Scientist: The target is a DUF5405 domain-containing protein from Enterobacter, possibly just one domain of it: MKLNIEVGSKYVITGTKFDLVLSEKKTVTDEKSKNFGNEIVSRLGYFSTFDKLVKELCHKEILESEAQSLAELKTHIDDLSIELAEGVNDFLERAQ

The starting design is a 63-residue minibinder: SSINELKDALMKIYEEEGEEAFLKALEALKKAGEGKMAALLALIVYSDKNGVDAAIEFLKRFR

Folding the sequences together gives this model.
Amino acid sequence: MKLNIEVGSKYVITGTKFDLVLSEKKTVTDEKSKNFGNEIVSRLGYFSTFDKLVKELCHKEILESEAQSLAELKTHIDDLSIELAEGVNDFLERAQ
Amino acid sequence: SSINELKDALMKIYEEEGEEAFLKALEALKKAGEGKMAALLALIVYSDKNGVDAAIEFLKRFR
């Protein structure tokens, strides 16, 4: 089975022969780009385990968060965790 | 608890108490209505110990 886990609309987890790959989906906003308005996939990193990948994903979302309180930040990370769990379950259903 | 705290706790259970104790903890989460979270945690912990392909095969039976 080829690994493909969608995490909300923003991330995808895939695999290589040796590593897990975390990638971010972005819509091109540069009006001068030939890809203007299109979605591109940018690789964020390679990871030997899901544990390391999930830690980095949480770290990135904390650093990029616009949350203005600890309560908002906690809610944001809890929502990310739900999206990740949903992505895993959707992938497993496809693998049936 | 955060996802990182839960996965670290389950990783420790697997390492110190063995696979059977880990499976019981996952089943308890499933019975508590946390089946999707249990599948995520199982993927993380089981794949760390047994590899990604083995974890996916396990999860097909777990659900």

How does it sit?

Colleague: The structures and all effects on binding are model predictions, with no assay behind them. The binder's third and fourth helices cover a largely hydrophobic target surface that includes Phe50, Leu84, Val88 and Leu92, while its first helix lies by the target's Asp51, Val54 and Lys55. Mutations are always in the binder, and the residues they touch are the target's. Each candidate is compared with the incumbent, the best design so far.

Scientist: What about K7Y, L43M and R63Q? Lys7 forms a salt bridge with Asp51, Leu43 rests on Phe50 and Val88, and Arg63 lies against Leu92 and Glu93.

Colleague: That candidate ranks far worse. It has no reliable binding pose, so the contacts cannot say which mutation is responsible.

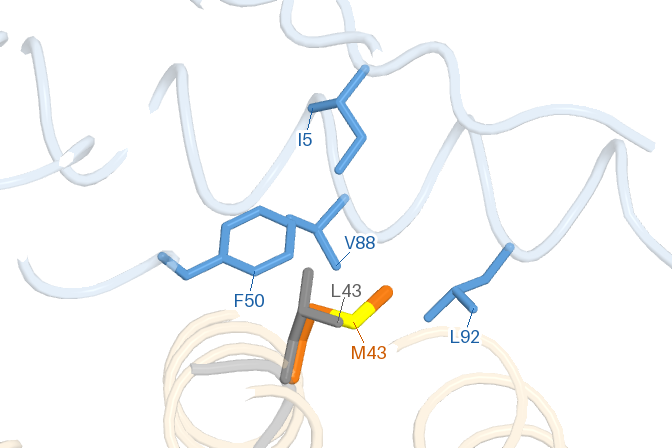
L43M near the target's Phe50 and Val88, with the old side chain gray, the new one orange and target residues blue. Dashes in these pictures mark polar contacts in a single prediction; only those that persist from model to model count as bonds in the text.

Scientist: And L43E, I44V and L59F? Leu43 shares Phe50 with Ile44, which also touches Asp51; Leu59 meets Leu92.

Colleague: A much poorer predicted binder, with no settled placement. Burying glutamate's charge against hydrophobic residues is a plausible cost.

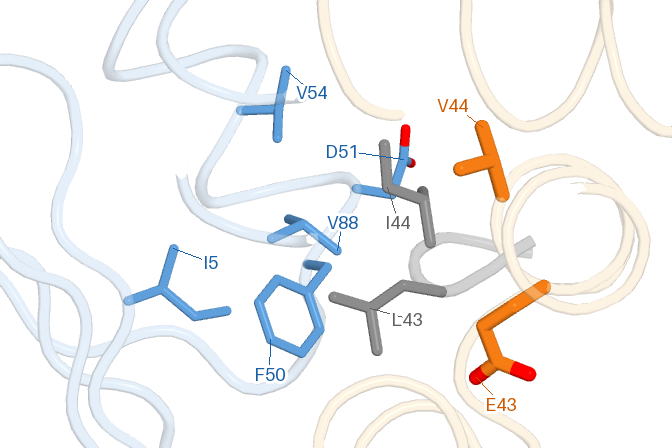
L43E and I44V overlaid on the earlier pose, near target Phe50, Asp51 and Val88.

Scientist: Consider V52A, K60E and R63M. Val52 touches Phe50, Lys60 hydrogen-bonds to Ala95's backbone, and Arg63 leans on Leu92 and Glu93.

Colleague: These are predicted to be very harmful, and the pose becomes uncertain. Alanine offers less packing surface and glutamate cannot donate that hydrogen bond; either might matter.

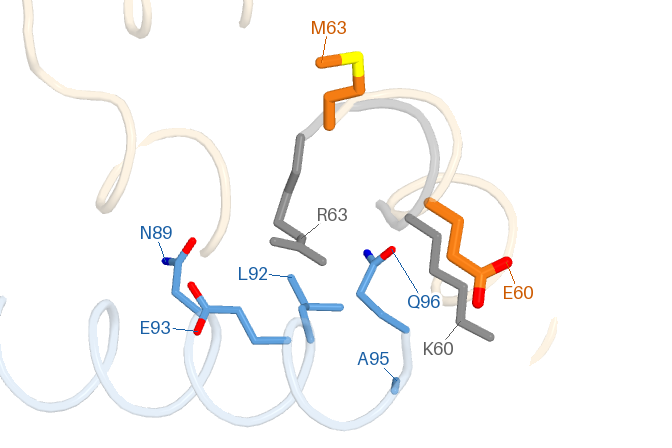
R63M and K60E overlaid on the earlier pose, near target Leu92, Glu93 and Ala95.

Scientist: What does K7H do alone? Lys7 pairs with Asp51, though it is also near the like-charged Lys55.

Colleague: It is predicted to be strongly deleterious, leaving no dependable pose. Histidine is shorter and mostly uncharged, so it probably serves Asp51 poorly.

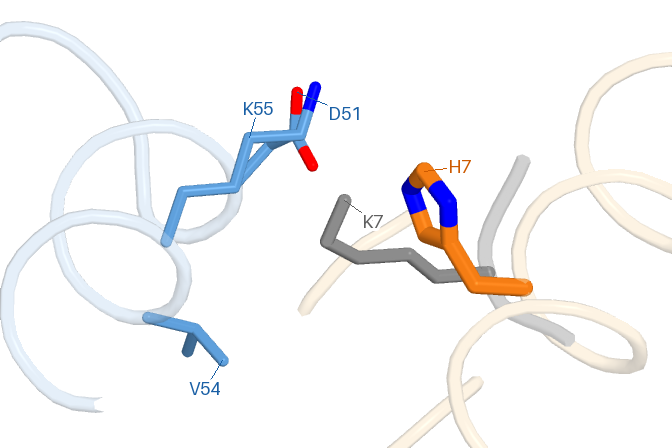
K7H beside target Asp51, Val54 and Lys55.

Scientist: How about I3V, L40H and R63H? Ile3 contacts Val54 and Ser81, Leu40 covers Leu84 and Ala85, and Arg63 has Leu92 and Glu93.

Colleague: Far inferior by the score, with no clear docking. Polar histidine may suit Leu40's hydrophobic spot badly, but it is not tested alone.

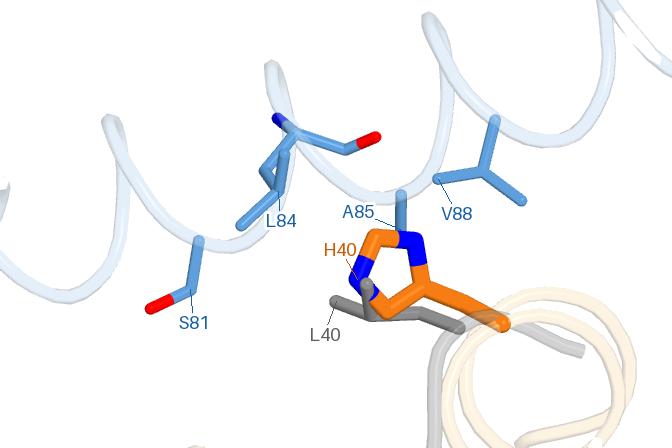
L40H overlaid on the earlier pose, near target Leu84, Ala85 and Val88.

Scientist: And N4P, I44S and K60R? Asn4 grazes Val54, Lys55 and Cys58; Ile44 sits on Phe50 and Asp51, Lys60 on Ala95.

Colleague: This ranks much worse, without a trustworthy pose. Proline could disturb the first helix, and serine gives up hydrophobic bulk.

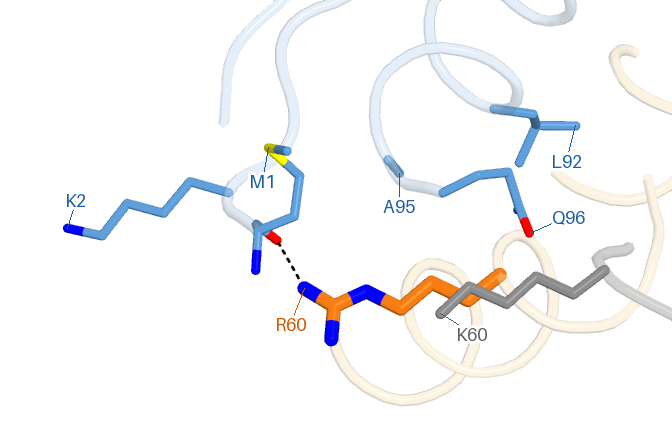
K60R near target Leu92, Ala95 and Gln96.

Scientist: What about R63Q by itself, replacing the arginine against Leu92 and Glu93?

Colleague: It is predicted to be beneficial and becomes the incumbent. Gln63 only brushes Asn89, Leu92 and Gln96, so the contacts don't explain the gain. It does suggest that the first candidate suffers from its other mutations.

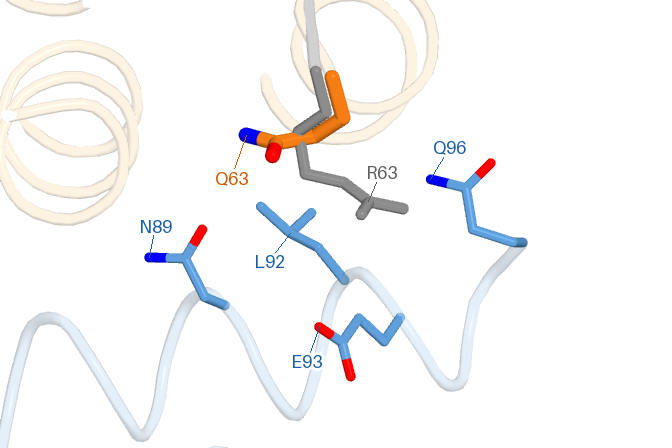
R63Q among target Asn89, Leu92, Glu93 and Gln96.

Scientist: Now N4F, L29I and D53K. Asn4 skims Val54, Lys55 and Cys58, while Leu29 and Asp53 have no lasting target contact.

Colleague: A better predicted binder, and all three are carried forward. Phe4 lies firmly against the residues that asparagine skims, while the other two stay clear of the target. The added packing may help, though the credit belongs to the set.

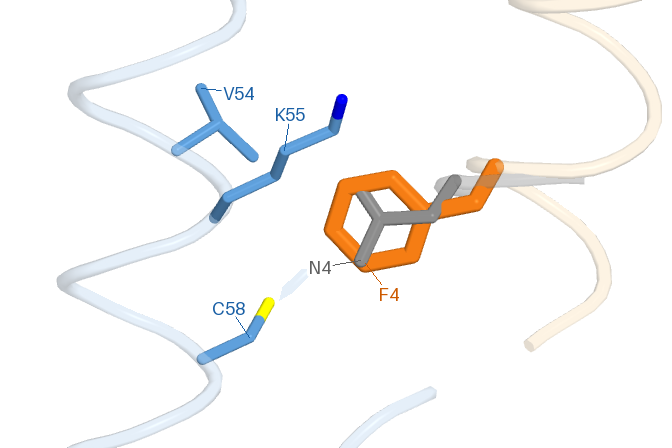
N4F beside target Val54, Lys55 and Cys58.

Scientist: Suppose we make S2N, F4Q and K7R. Ser2 has no steady partner, Phe4 has that patch, and Lys7 pairs with Asp51.

Colleague: They are predicted to be about neutral, so the incumbent stays. Arg7 keeps the salt bridge, Asn2 grazes Asp78, and Gln4 touches the patch only lightly. The ring at position 4 therefore seems dispensable in this combination.

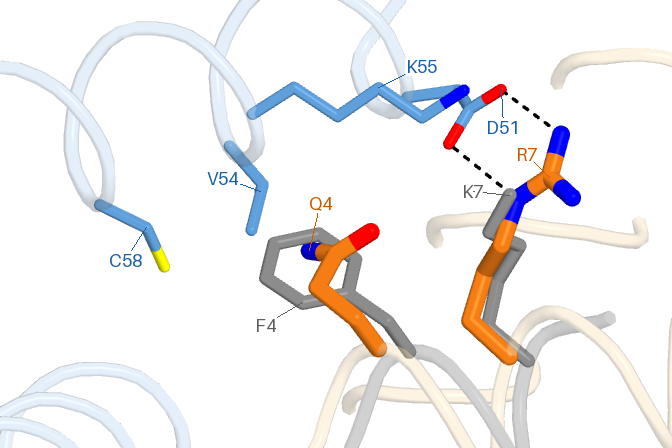
F4Q and K7R near target Asp51, Val54, Lys55 and Cys58.

Scientist: And F4L, L40I and K60E? Phe4 covers Val54, Lys55 and Cys58; Leu40 covers Leu84 and Ala85; Lys60 touches Ala95.

Colleague: The candidate ranks far worse, and its placement is unresolved. Isoleucine's branching near the backbone may fit poorly, or the charge reversal at 60 may hurt.

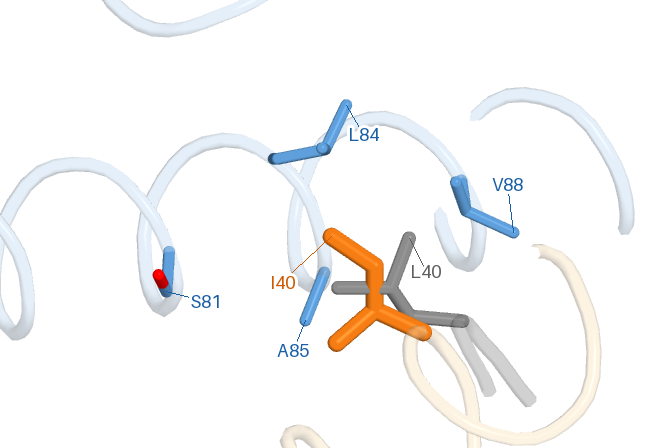
L40I near target Ser81, Leu84, Ala85 and Val88.

Scientist: What of K7Y, L43M and V52I? Lys7 bridges to Asp51, Leu43 meets Phe50 and Val88, and Val52 meets Phe50.

Colleague: By the score it is far inferior. Yet Tyr7 hydrogen-bonds to Asp51, Met43 keeps leucine's partners, and Ile52 touches Leu3, Leu20 and Phe50. The binder's Asp48 now sits near the target's Asp51, a possible repulsion, but that also occurs in the neutral K7R candidate. The contacts leave this loss unexplained.

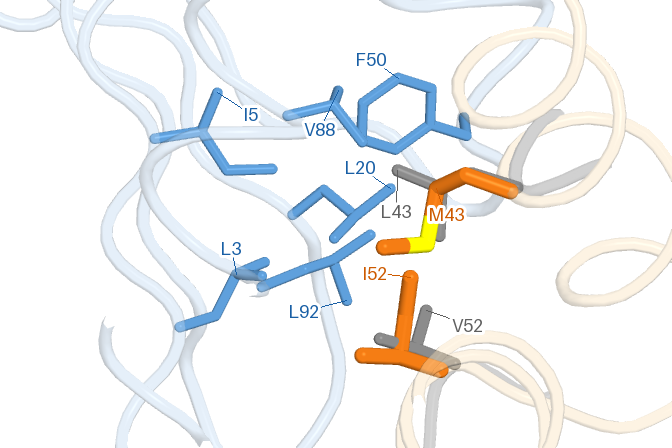
V52I and L43M near target Leu3, Leu20, Phe50 and Val88.

Scientist: Take K7Y with M37N and D48S. Lys7 pairs with Asp51, Met37 rests on Ser81, and Asp48 just reaches Thr49.

Colleague: That is predicted to be very harmful, and no convincing pose emerges. Short, polar asparagine may lose methionine's packing.

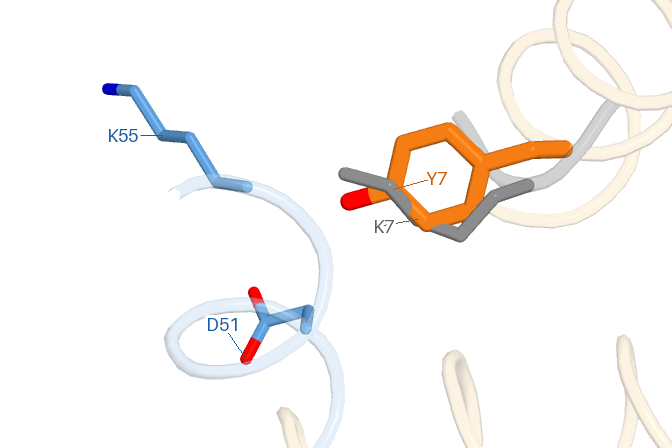
K7Y beside target Asp51 and Lys55.

Scientist: And K7Y and D48S with I44M? Lys7 and Asp48 start as before, and Ile44 currently packs against Asp51.

Colleague: It ranks better and takes over as incumbent. Met44 spans Phe50, Asp51 and Val54, while Tyr7 and Ser48 both hydrogen-bond to Asp51. The binder's Ser47 gains contact with Thr49 and a hydrogen bond to Phe50's backbone. Neutral donors plausibly suit Asp51 in this arrangement. Since the previous candidate shares K7Y and D48S, the difference lies in gaining Met44, keeping Met37, or both.

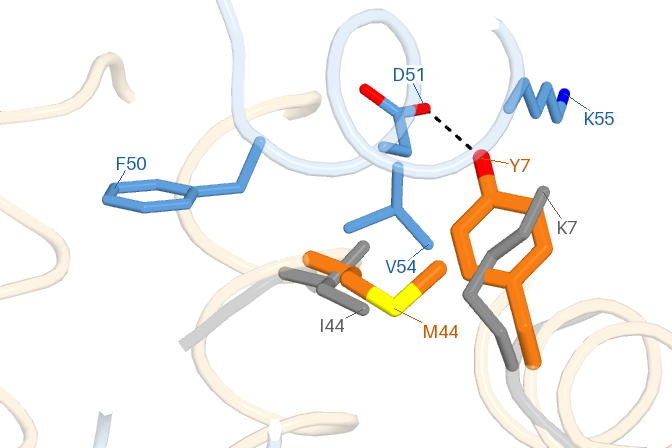
I44M and K7Y near target Phe50, Asp51, Val54 and Lys55.

Scientist: How do L6E, A9R and V52I fare? Leu6 and Ala9 make no regular target contact; Val52 now touches Leu20 and Phe50.

Colleague: They are predicted to be helpful, and all three join the incumbent. Ile52 lies against Asp19, Leu20 and the target's Ser48, and the binder's Ser47 and Gln63 pack against Phe50 and Leu92 respectively. Glu6 and Arg9 stay off the interface but might stabilize their helix by pairing. No single mutation can take the credit.

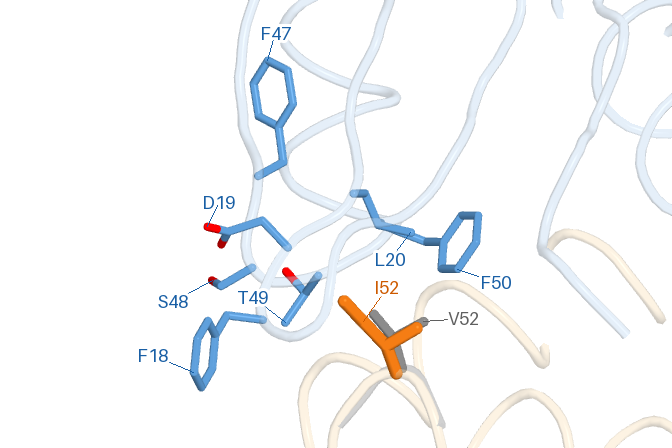
V52I near target Asp19, Leu20, Ser48 and Phe50.

Scientist: What about I52K, L59K and Q63E? Ile52 has the contacts you just named, and Leu59 and Gln63 both touch Leu92.

Colleague: This is a far poorer predicted binder. Lys52 trades its packing for a hydrogen bond to Thr16's backbone. Lys59 and Glu63 leave Leu92 and barely reach the target's C-terminal end. The binder's Phe58 picks up Leu92, but the charged residues probably sacrifice too much hydrophobic contact.

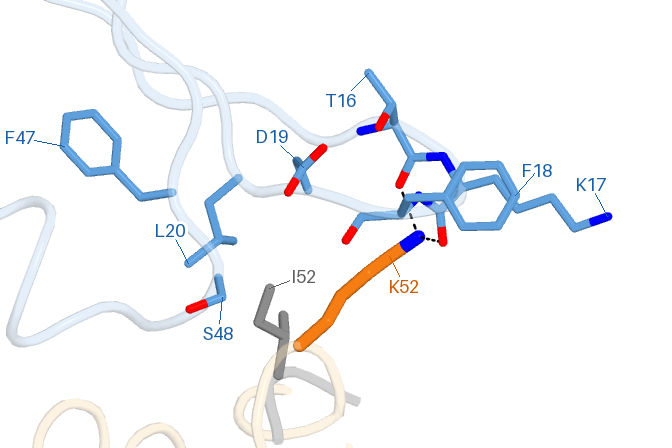
I52K near target Thr16, Asp19 and Leu20.

Scientist: And L40F, L43I and I52R? Leu40 sits on Leu84 and Ala85, Leu43 on Phe50 and Val88, and Ile52 by Leu20.

Colleague: It ranks worse. Phe40 adds Val54, Ile43 keeps leucine's partners, and Arg52 packs against Leu20 and Phe50 while hydrogen-bonding to the backbone of Thr16 and Lys17. Extra contacts evidently don't ensure a better prediction; crowding at 40 or charge at 52 may offset them.

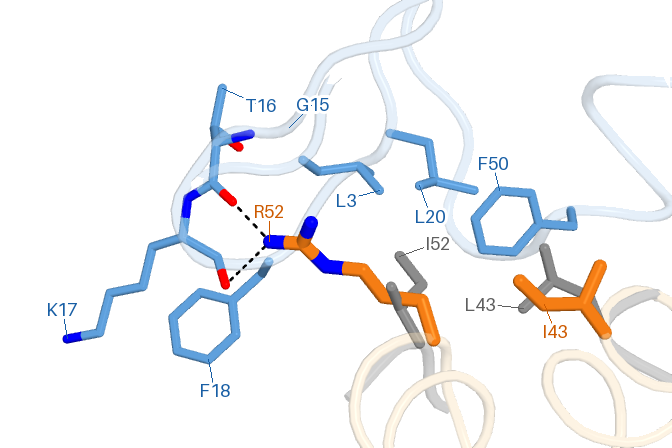
I52R and L43I near target Thr16, Lys17, Leu20 and Phe50.

Scientist: Consider F4L, S48K and I52V. Phe4 covers Val54, Lys55 and Cys58, the binder's Ser48 bonds to Asp51, and Ile52 remains by Leu20.

Colleague: They are predicted to be harmless but no improvement, so the incumbent stands. Leu4 keeps only Lys55, Lys48 leans on Asp51, and Val52 touches Leu20 and Phe50. These positions seem to allow some latitude, which points toward L40I or K60E in the earlier F4L candidate.

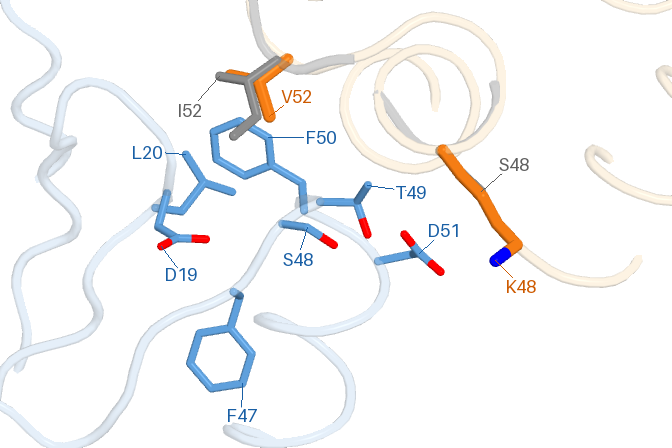
I52V and S48K near target Leu20, Phe50 and Asp51.

Scientist: And L43I, S47N and K53M? Leu43 touches Phe50 and Val88, Ser47 engages Thr49 and Phe50, and Lys53 has no steady partner.

Colleague: The candidate ranks about the same and is not kept. Asn47 preserves the hydrogen bond to Phe50's backbone, Ile43 loses Val88, and Met53 reaches Met1. Gains and losses may cancel.

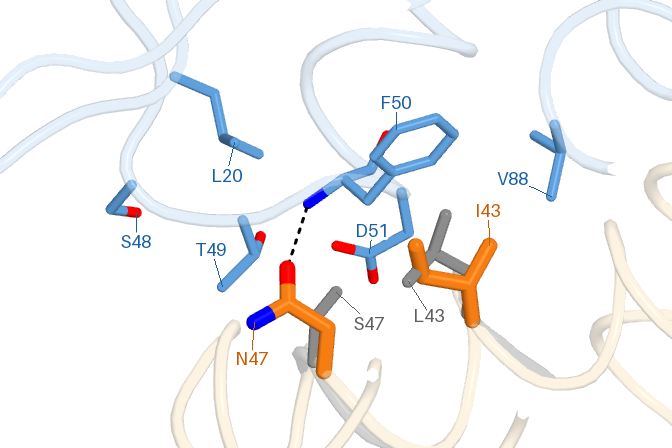
S47N and L43I near target Thr49, Phe50 and Val88.

Scientist: Which design comes out best overall?

Colleague: The incumbent formed by adding L6E, A9R and V52I. It ranks far better than the start and has a confidently predicted interface: SSIFEEYDRLMKIYEEEGEEAFLKALEAIKKAGEGKMAALLALMVYSSKNGIKAAIEFLKRFQ

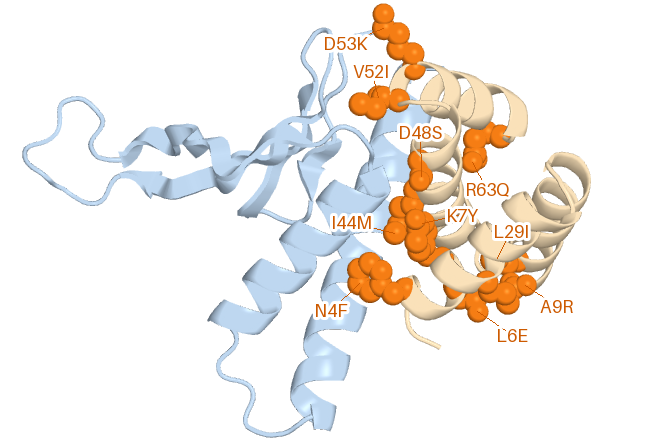
The whole final complex, with the target pale blue, the binder pale orange and side chains that differ from the start as orange spheres.

Scientist: So what does this target want from a binder?

Colleague: The predictions favor a hydrophobic center: the binder's Leu40, Leu43 and Met44 over the target's Phe50, Val54, Leu84, Ala85 and Val88, flanked by Met37 on Ser81 and Leu59 on Leu92. Around Asp51 they favor hydrogen-bond donors, with Tyr7 and Ser48 working in company with Met44. They also favor serine or asparagine at 47 for Phe50's backbone, isoleucine or valine at 52 by Leu20, and glutamine over arginine at 63. Position 4 is more forgiving.

The clearest thing to avoid is histidine at 7. Replacing Leu40 or Lys60, shrinking Ile44, putting methionine at 43, or adding charge at 43, 52 or 59 occurs only in poorer predicted binders, though always alongside other mutations.